Designing a minibinder against a Xylella diguanylate cyclase

The target is a diguanylate cyclase from Xylella, or possibly one domain of it. The site spans two helices and their neighboring loops, with hydrophobic side chains bordered by charged and polar ones.

Target sequence: MADHMLELRRDRDRARLLADVDSLTGALTRVAIERRLERDIDDARQMGTPLSVAFIDIDHFKRINDEYGHAAGDACLRQVVQRVRDWLRASDALGRHGGDELIAIFPGADLSAARRIAEGIRVAVSSQPLQFECTRLRCTLSLGVASWLPDESLEALLQRADNGLYASKAAGRDRVSSAM

Starting minibinder, 76 residues: MEDIKRQLEKKFGTLESSVRYQLGQGQKQGALRILDPAVDAIYAAFASEVTPEDEAEFRDYVERGRQKVLDLILAA

Structure prediction before any mutation:
């Protein structure tokens, strides 16, 4: 009886982990990162602490797929996620929002801090090529950063970060921008 | 503080790897341009996690890591 209950609990926990983690990259899924962001907004409201997010996009990702095939694009995504995660604190979170789009959450960081953290992420990716078989791939990131405003919805916060990401792409990519 | 030091050790390892790649390409100025944004990001990220009592130790640890990487660049 005890062994059966433990087995059921492990099966539930395994299923939850599979639903929350992107199988290609190991980042949180879109649903999981948004759920985490809801919790972090609640915490920031309660504690009166800052909270910031970044939308992150791999520059020219379609071209990598077109020129080197989808296996190269997959390797690029995996390695980008690894480098970004290595730059994040344990308290930060990283999720895959779409094909080549990532969301990072920076609890405790105001806009100025978040921009500097995002710049560190950008440099961490651009400073060395990625590896794919016998090829070295040069990748850069465009990032949009926004700080949570009190009483702002999750959707509004993400829209402001996305506006920043759009601004980065429009300004020539490989940069960090914020939108008010 | 021990957890923060573990995280910093990993970040300085990554930074050193990037710097060594740039130096291997003959890009000493490129290596220098990596250093300041990386250290800036570390200070920005951990400022709210370091207590006032630990602030001096934290700054000393980060500065020693920065200096080690800078010495690597200058010796190249």
């Amino acid at each position: 009886m005890a062994d059966h209950m433990l087995e059921l609990r492990r099966d539930r926990d395994r299923a939850r982990l599979l639903a929350d983690v992107d199988s290609l990259t190991g980042a949180l899924t879109r649903v999981a990162i948004e759920r985490r962001l809801e919790r972090d907004i609640d915490d920031a409201r309660q504690m009166g602490t800052p909270l910031s997010v970044a939308f992150i996009d791999i520059d020219h990702f379609k071209r990598i797929n077109d020129e080197y095939g989808h296996a190269a694009g997959d390797a690029c995504l995996r390695q980008v996620v690894q480098r970004v995660r290595d730059w994040l604190r344990a308290s930060d979170a990283l999720g895959r929002h779409g094909g080549d789009e990532l969301i990072a959450i920076f609890p405790g960081a105001d806009l100025s801090a978040a921009r500097r953290i995002a710049e560190g992420i950008r440099v961490a990716v651009s400073s060395q090529p990625l590896q794919f078989e016998c090829t070295r791939l040069r990748c850069t990131l465009s990032l949009g950063v926004a700080s949570w405003l009190p009483d702002e919805s999750l959707e509004a916060l993400l829209q402001r970060a996305d506006n920043g990401l759009y601004a980065s792409k429009a300004a020539g990519r490989d940069r960090v921008s914020s939108a008010m | 503080m021990e957890d923060i030091k573990r995280q910093l050790e990993k970040k300085f390892g990554t930074l050193e790897s990037s710097v060594r790649y740039q130096l291997g390409q003959g890009q000493k100025q490129g290596a220098l341009r990596i250093l300041d944004p990386a250290v800036d990001a570390i200070y920005a990220a951990f400022a709210s996690e370091v207590t006032p009592e630990d602030e001096a130790e934290f700054r000393d640890y980060v500065e020693r890591g920065r200096q080690k990487v800078l010495d690597l660049i200058l010796a190249a």

The binder's first helix meets target D86, W87 and the stretch from S127 to P129. Its second helix lies across target W87, R89, R116 and V123. All structures and shifts in binding here come from computation, not experiment.

1. What does Y21Q, in the binder's first helix, do to the starting design? Result: The candidate is predicted to bind far more weakly. Y21 rests against target Q128 and P129, whereas the glutamine version cannot be placed reliably on the target. Aromatic rings pair well with proline, so losing that flat surface is a plausible cause. The starting design remains the current lead.

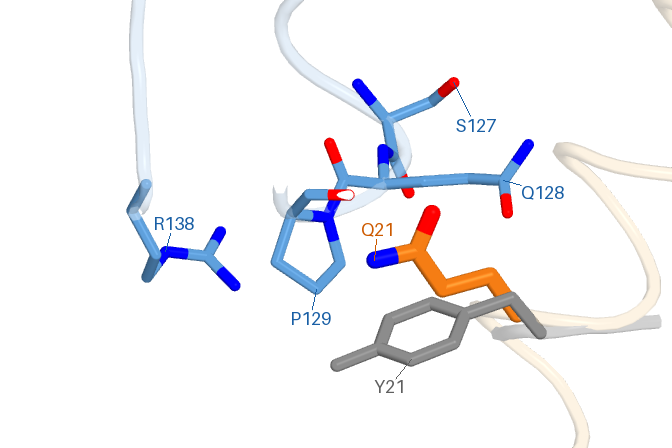
Y21Q laid onto the earlier design's pose, with the old side chain gray, the new one orange and target S127, Q128, P129 and R138 blue. Each close-up shows one of several predicted models, with close polar atoms joined by dashes; the discussion ignores those that don't recur across predictions.

2. How does A38F, in the second helix, fare? Result: Much tighter binding is predicted. Alanine reaches only target W87, while phenylalanine also contacts V123 and A124, probably filling a hydrophobic space that a methyl group leaves open. Binder K11 gains a hydrogen bond to the backbone of target W87 as well. This candidate becomes the current lead.

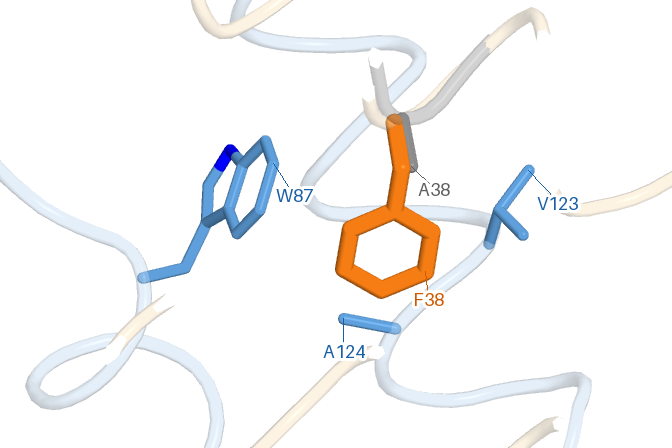
A38F beside target W87, V123 and A124.

3. With F38 in place, what follows from A41Q, one helical turn along? Result: This change is predicted to weaken binding greatly and is dropped. A41 sits against target W87, and the glutamine candidate has no dependable modelled position. A longer, polar side chain may fit poorly so near the ring.

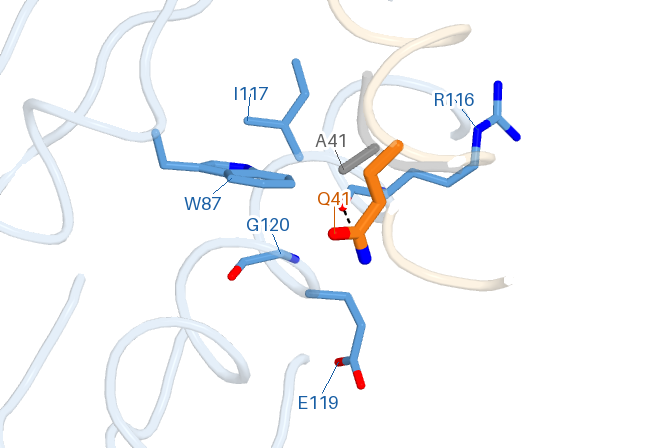
A41Q with target W87, R116, I117, E119 and G120.

4. What about A41M at the same position? Result: It is predicted to bind far more weakly than the current lead, so alanine stays. Methionine keeps the contact with target W87 and adds I117 and G120. However, binder K10 loses its salt bridge to target D86, and binder K11 and S17 lose hydrogen bonds to the target's W87 backbone and Q128, respectively. The extra bulk may shift the binder at the first helix's expense.

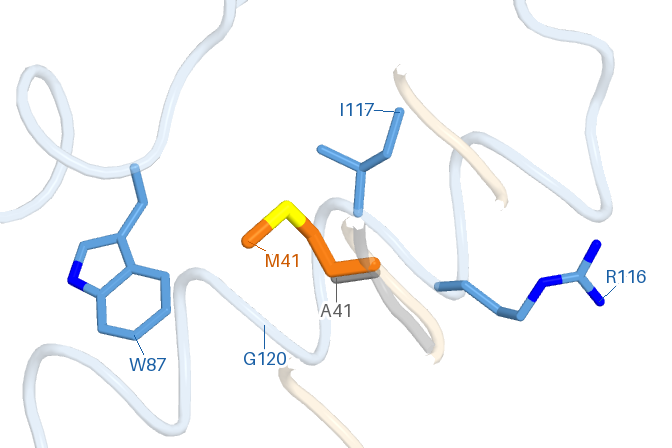
A41M among target W87, R116, I117 and G120.

5. How does S18D, in the first helix, affect binding? Result: Predicted binding is much weaker, and the change is discarded. S18 hydrogen-bonds to target S127, but with aspartate no trustworthy arrangement of the complex emerges. A charged group that cannot donate a hydrogen bond may be a poor substitute for the hydroxyl.

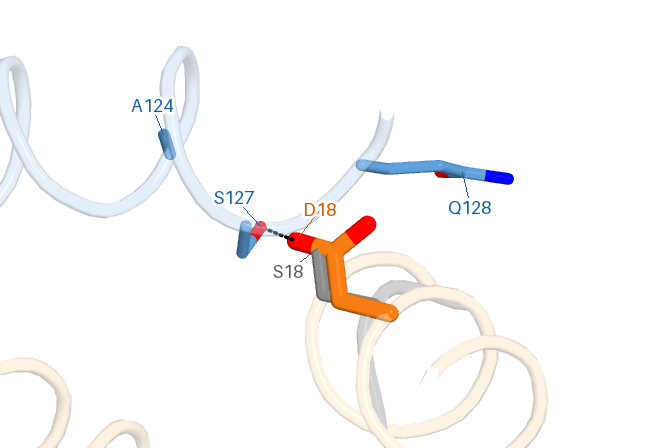
S18D near target A124, S127 and Q128.

6. And what does S18G do? Result: This candidate is also predicted to bind far more weakly. Glycine gives up the hydrogen bond and only grazes target S127 and Q128. Hydrogen bonds from binder K11 to the target's D86 backbone and from binder S17 to target Q128 also disappear. Both replacements suggest that the serine hydroxyl matters, and glycine may additionally loosen the helix. S18 is kept.

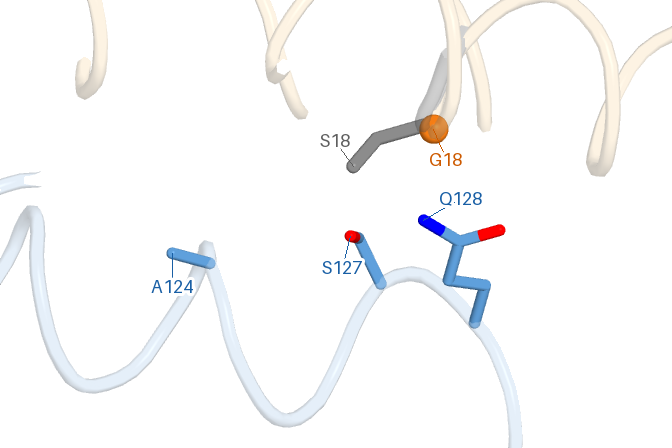
S18G alongside target A124, S127 and Q128.

7. Back in the second helix, what is the effect of F38W? Result: The candidate is predicted to bind more tightly and becomes the current lead. Tryptophan keeps contact with target W87 and A124, though not V123 in this model. Binder S18 now touches and hydrogen-bonds to target Q128, while binder I42 loses contact with target W87. The larger ring may seat the binder differently, but these mixed shifts offer no clear explanation.

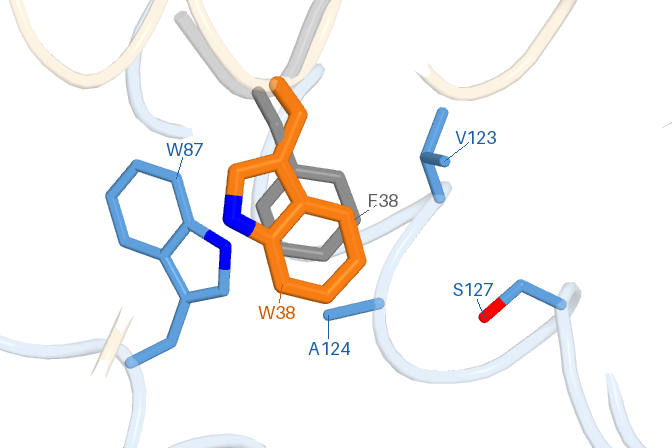
F38W with target W87, V123, A124 and S127.

8. How does I34Y, a turn earlier, compare with the current lead? Result: Far weaker binding is predicted, so I34 stays. Like isoleucine, tyrosine lies against target V123 and S127, and it adds a hydrogen bond to the S126 backbone. Target V123 gains contact with binder W38 but loses it with binder P37. The ring may disturb the neighboring fit, although the contacts alone do not explain so large a loss.

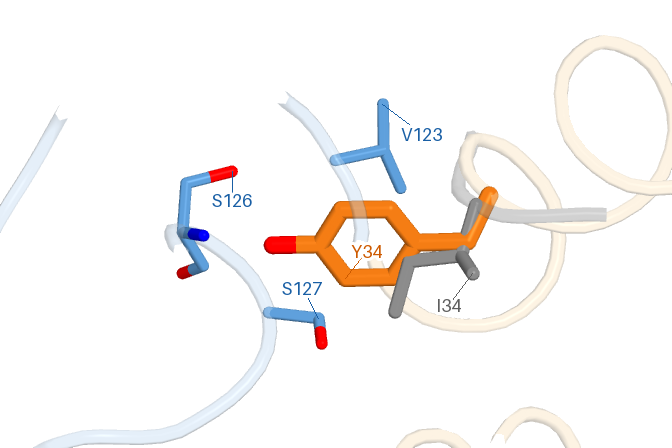
I34Y beside target V123, S126 and S127.

9. What happens when A41N accompanies W38 in the binder? Result: The candidate is predicted to bind much more weakly and is set aside. Alanine's contact with target W87 gives way to a complex too uncertain to interpret. Although shorter than glutamine, asparagine may still be too large here.

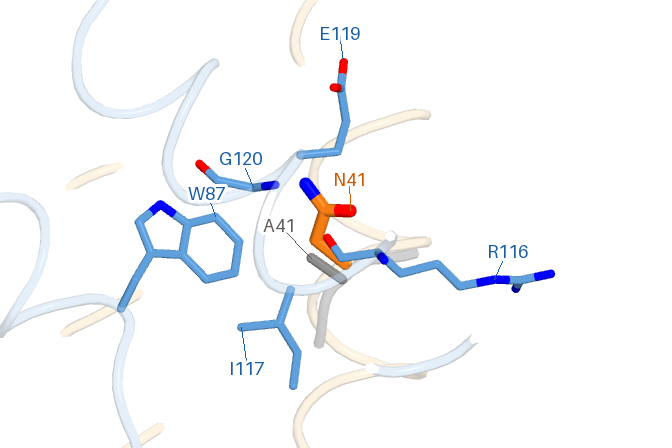
A41N near target W87, R116, I117, E119 and G120.

10. What does D40Y do in the second helix? Result: Binding is predicted to weaken sharply, and D40 is retained. Aspartate lies against target R116 and forms a salt bridge with it, whereas the uncharged tyrosine merely brushes it. Binder W38 gains contact with target V123, but binder Q7 loses its hydrogen bond to the target's A90 backbone. The missing charge pair is probably a major cost.

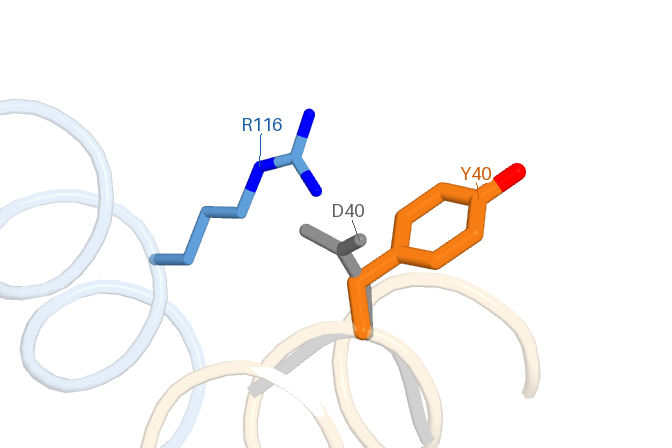
D40Y and target R116.

11. How does the binder respond to P37L, in the same helix? Result: It is predicted to bind more tightly, making this candidate the current lead. Proline and leucine both contact target V123, so no new partner explains the gain. Leucine may cover the valine better, or steady the helix by restoring the backbone hydrogen bond donor that proline lacks.

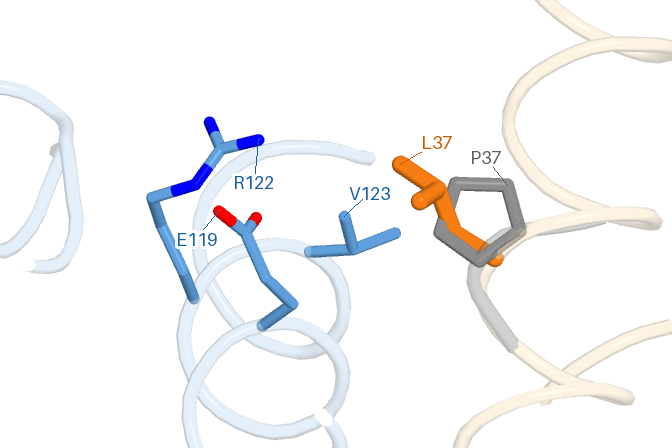
P37L with target E119, R122 and V123.

12. With L37 now in the binder, what does A41N do? Result: Once again, the candidate is predicted to bind far more weakly. A41 still nestles against target W87 in the current lead, while the asparagine version cannot be positioned with any certainty. The neighboring leucine apparently makes no extra room, and alanine stays.

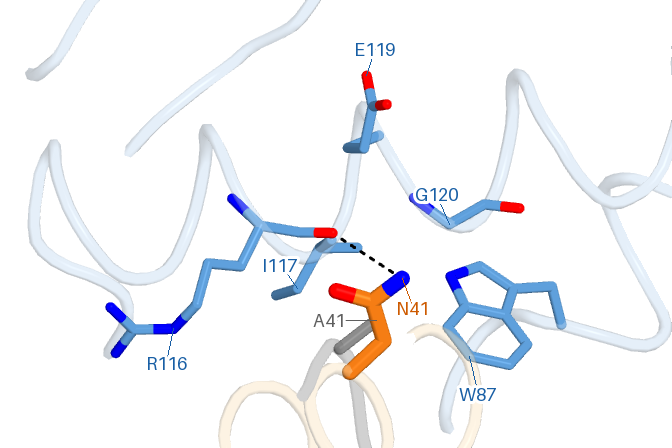
A41N among target W87, R116, I117, E119 and G120.

13. What comes of W38F, returning phenylalanine to the second helix? Result: Predicted binding is essentially unchanged, and the current lead keeps W38. Here both rings contact target W87, V123 and A124, although with phenylalanine binder L37 loses touch with target V123. Tryptophan's earlier advantage may therefore depend on the residue beside it.

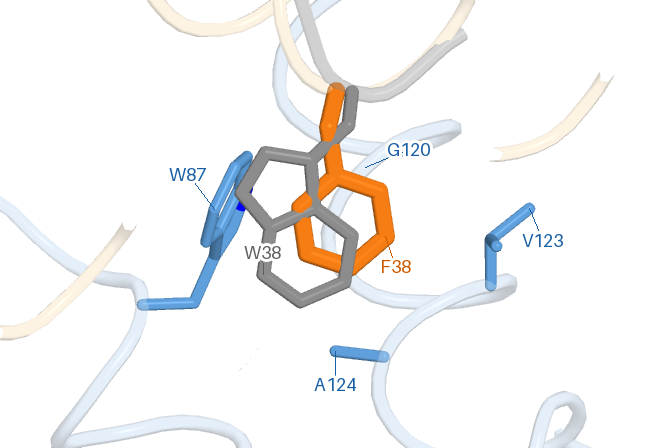
W38F beside target W87, G120, V123 and A124.

14. How does D40E, in the second helix, fare? Result: The candidate is predicted to bind more weakly and is not kept. Glutamate preserves the salt bridge to target R116 and adds close contact with it, but binder L37 parts from target V123. Charge alone seems insufficient, and the shorter aspartate may suit the spacing better.

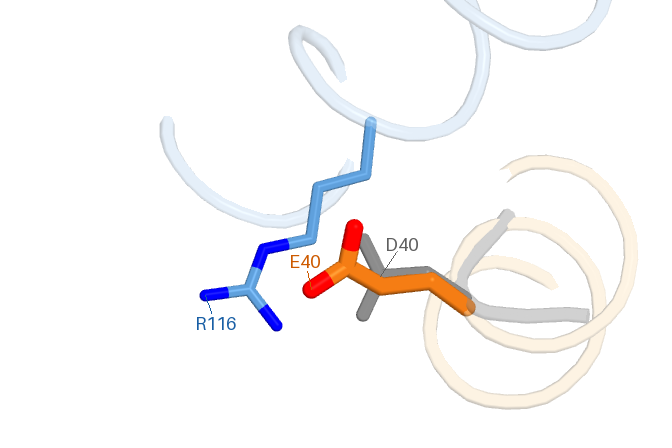
D40E shown with target R116.

15. Farther along that helix, what is the effect of S48L? Result: Weaker binding is predicted, so S48 stays. Serine hydrogen-bonds to target R89 and touches G108. Leucine contacts target G108 and A109 but has no hydroxyl for that bond, and the added nonpolar contact apparently fails to compensate.

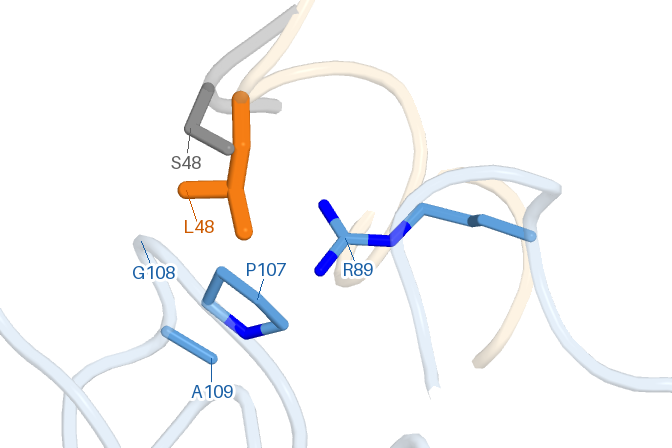
S48L near target R89, P107, G108 and A109.

The best design overall is candidate 11, which carries P37L and A38W relative to the start. It is predicted to bind far more tightly than the starting design, and its interface is modelled with confidence.

Final sequence: MEDIKRQLEKKFGTLESSVRYQLGQGQKQGALRILDLWVDAIYAAFASEVTPEDEAEFRDYVERGRQKVLDLILAA

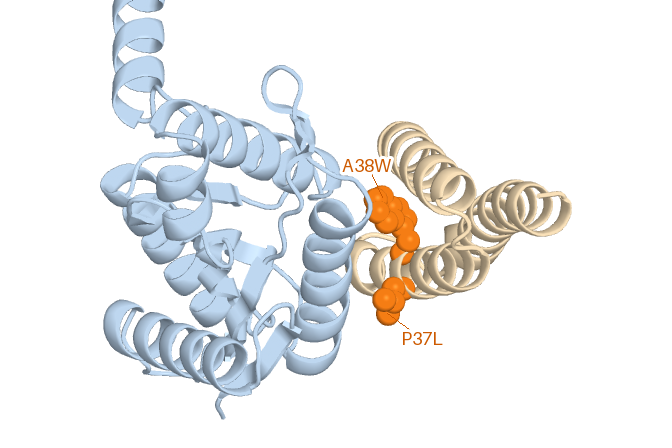
The whole final complex, with the target pale blue, the binder pale orange and side chains that differ from the start as orange spheres.

For this target, the predictions favor a hydrophobic center on the binder's second helix: tryptophan or phenylalanine at 38 against target W87, V123 and A124, leucine at 37 and isoleucine at 34 against target V123, and a small alanine at 41 beside target W87. Around that center, they favor binder Y21 against target Q128 and P129, aspartate at 40 paired with target R116, and serines at 18 and 48 hydrogen-bonded to target S127 and R89, respectively. Binder K10 and E49 also form modelled salt bridges with target D86 and R89, though no candidate tests these positions directly.

The predictions argue against enlarging binder position 41, putting tyrosine at 34, removing the ring at 21 or the hydroxyls at 18 and 48, and lengthening or neutralizing the acid at 40. Extra contacts at one position can accompany weaker predicted binding, so each change is best judged across the whole interface.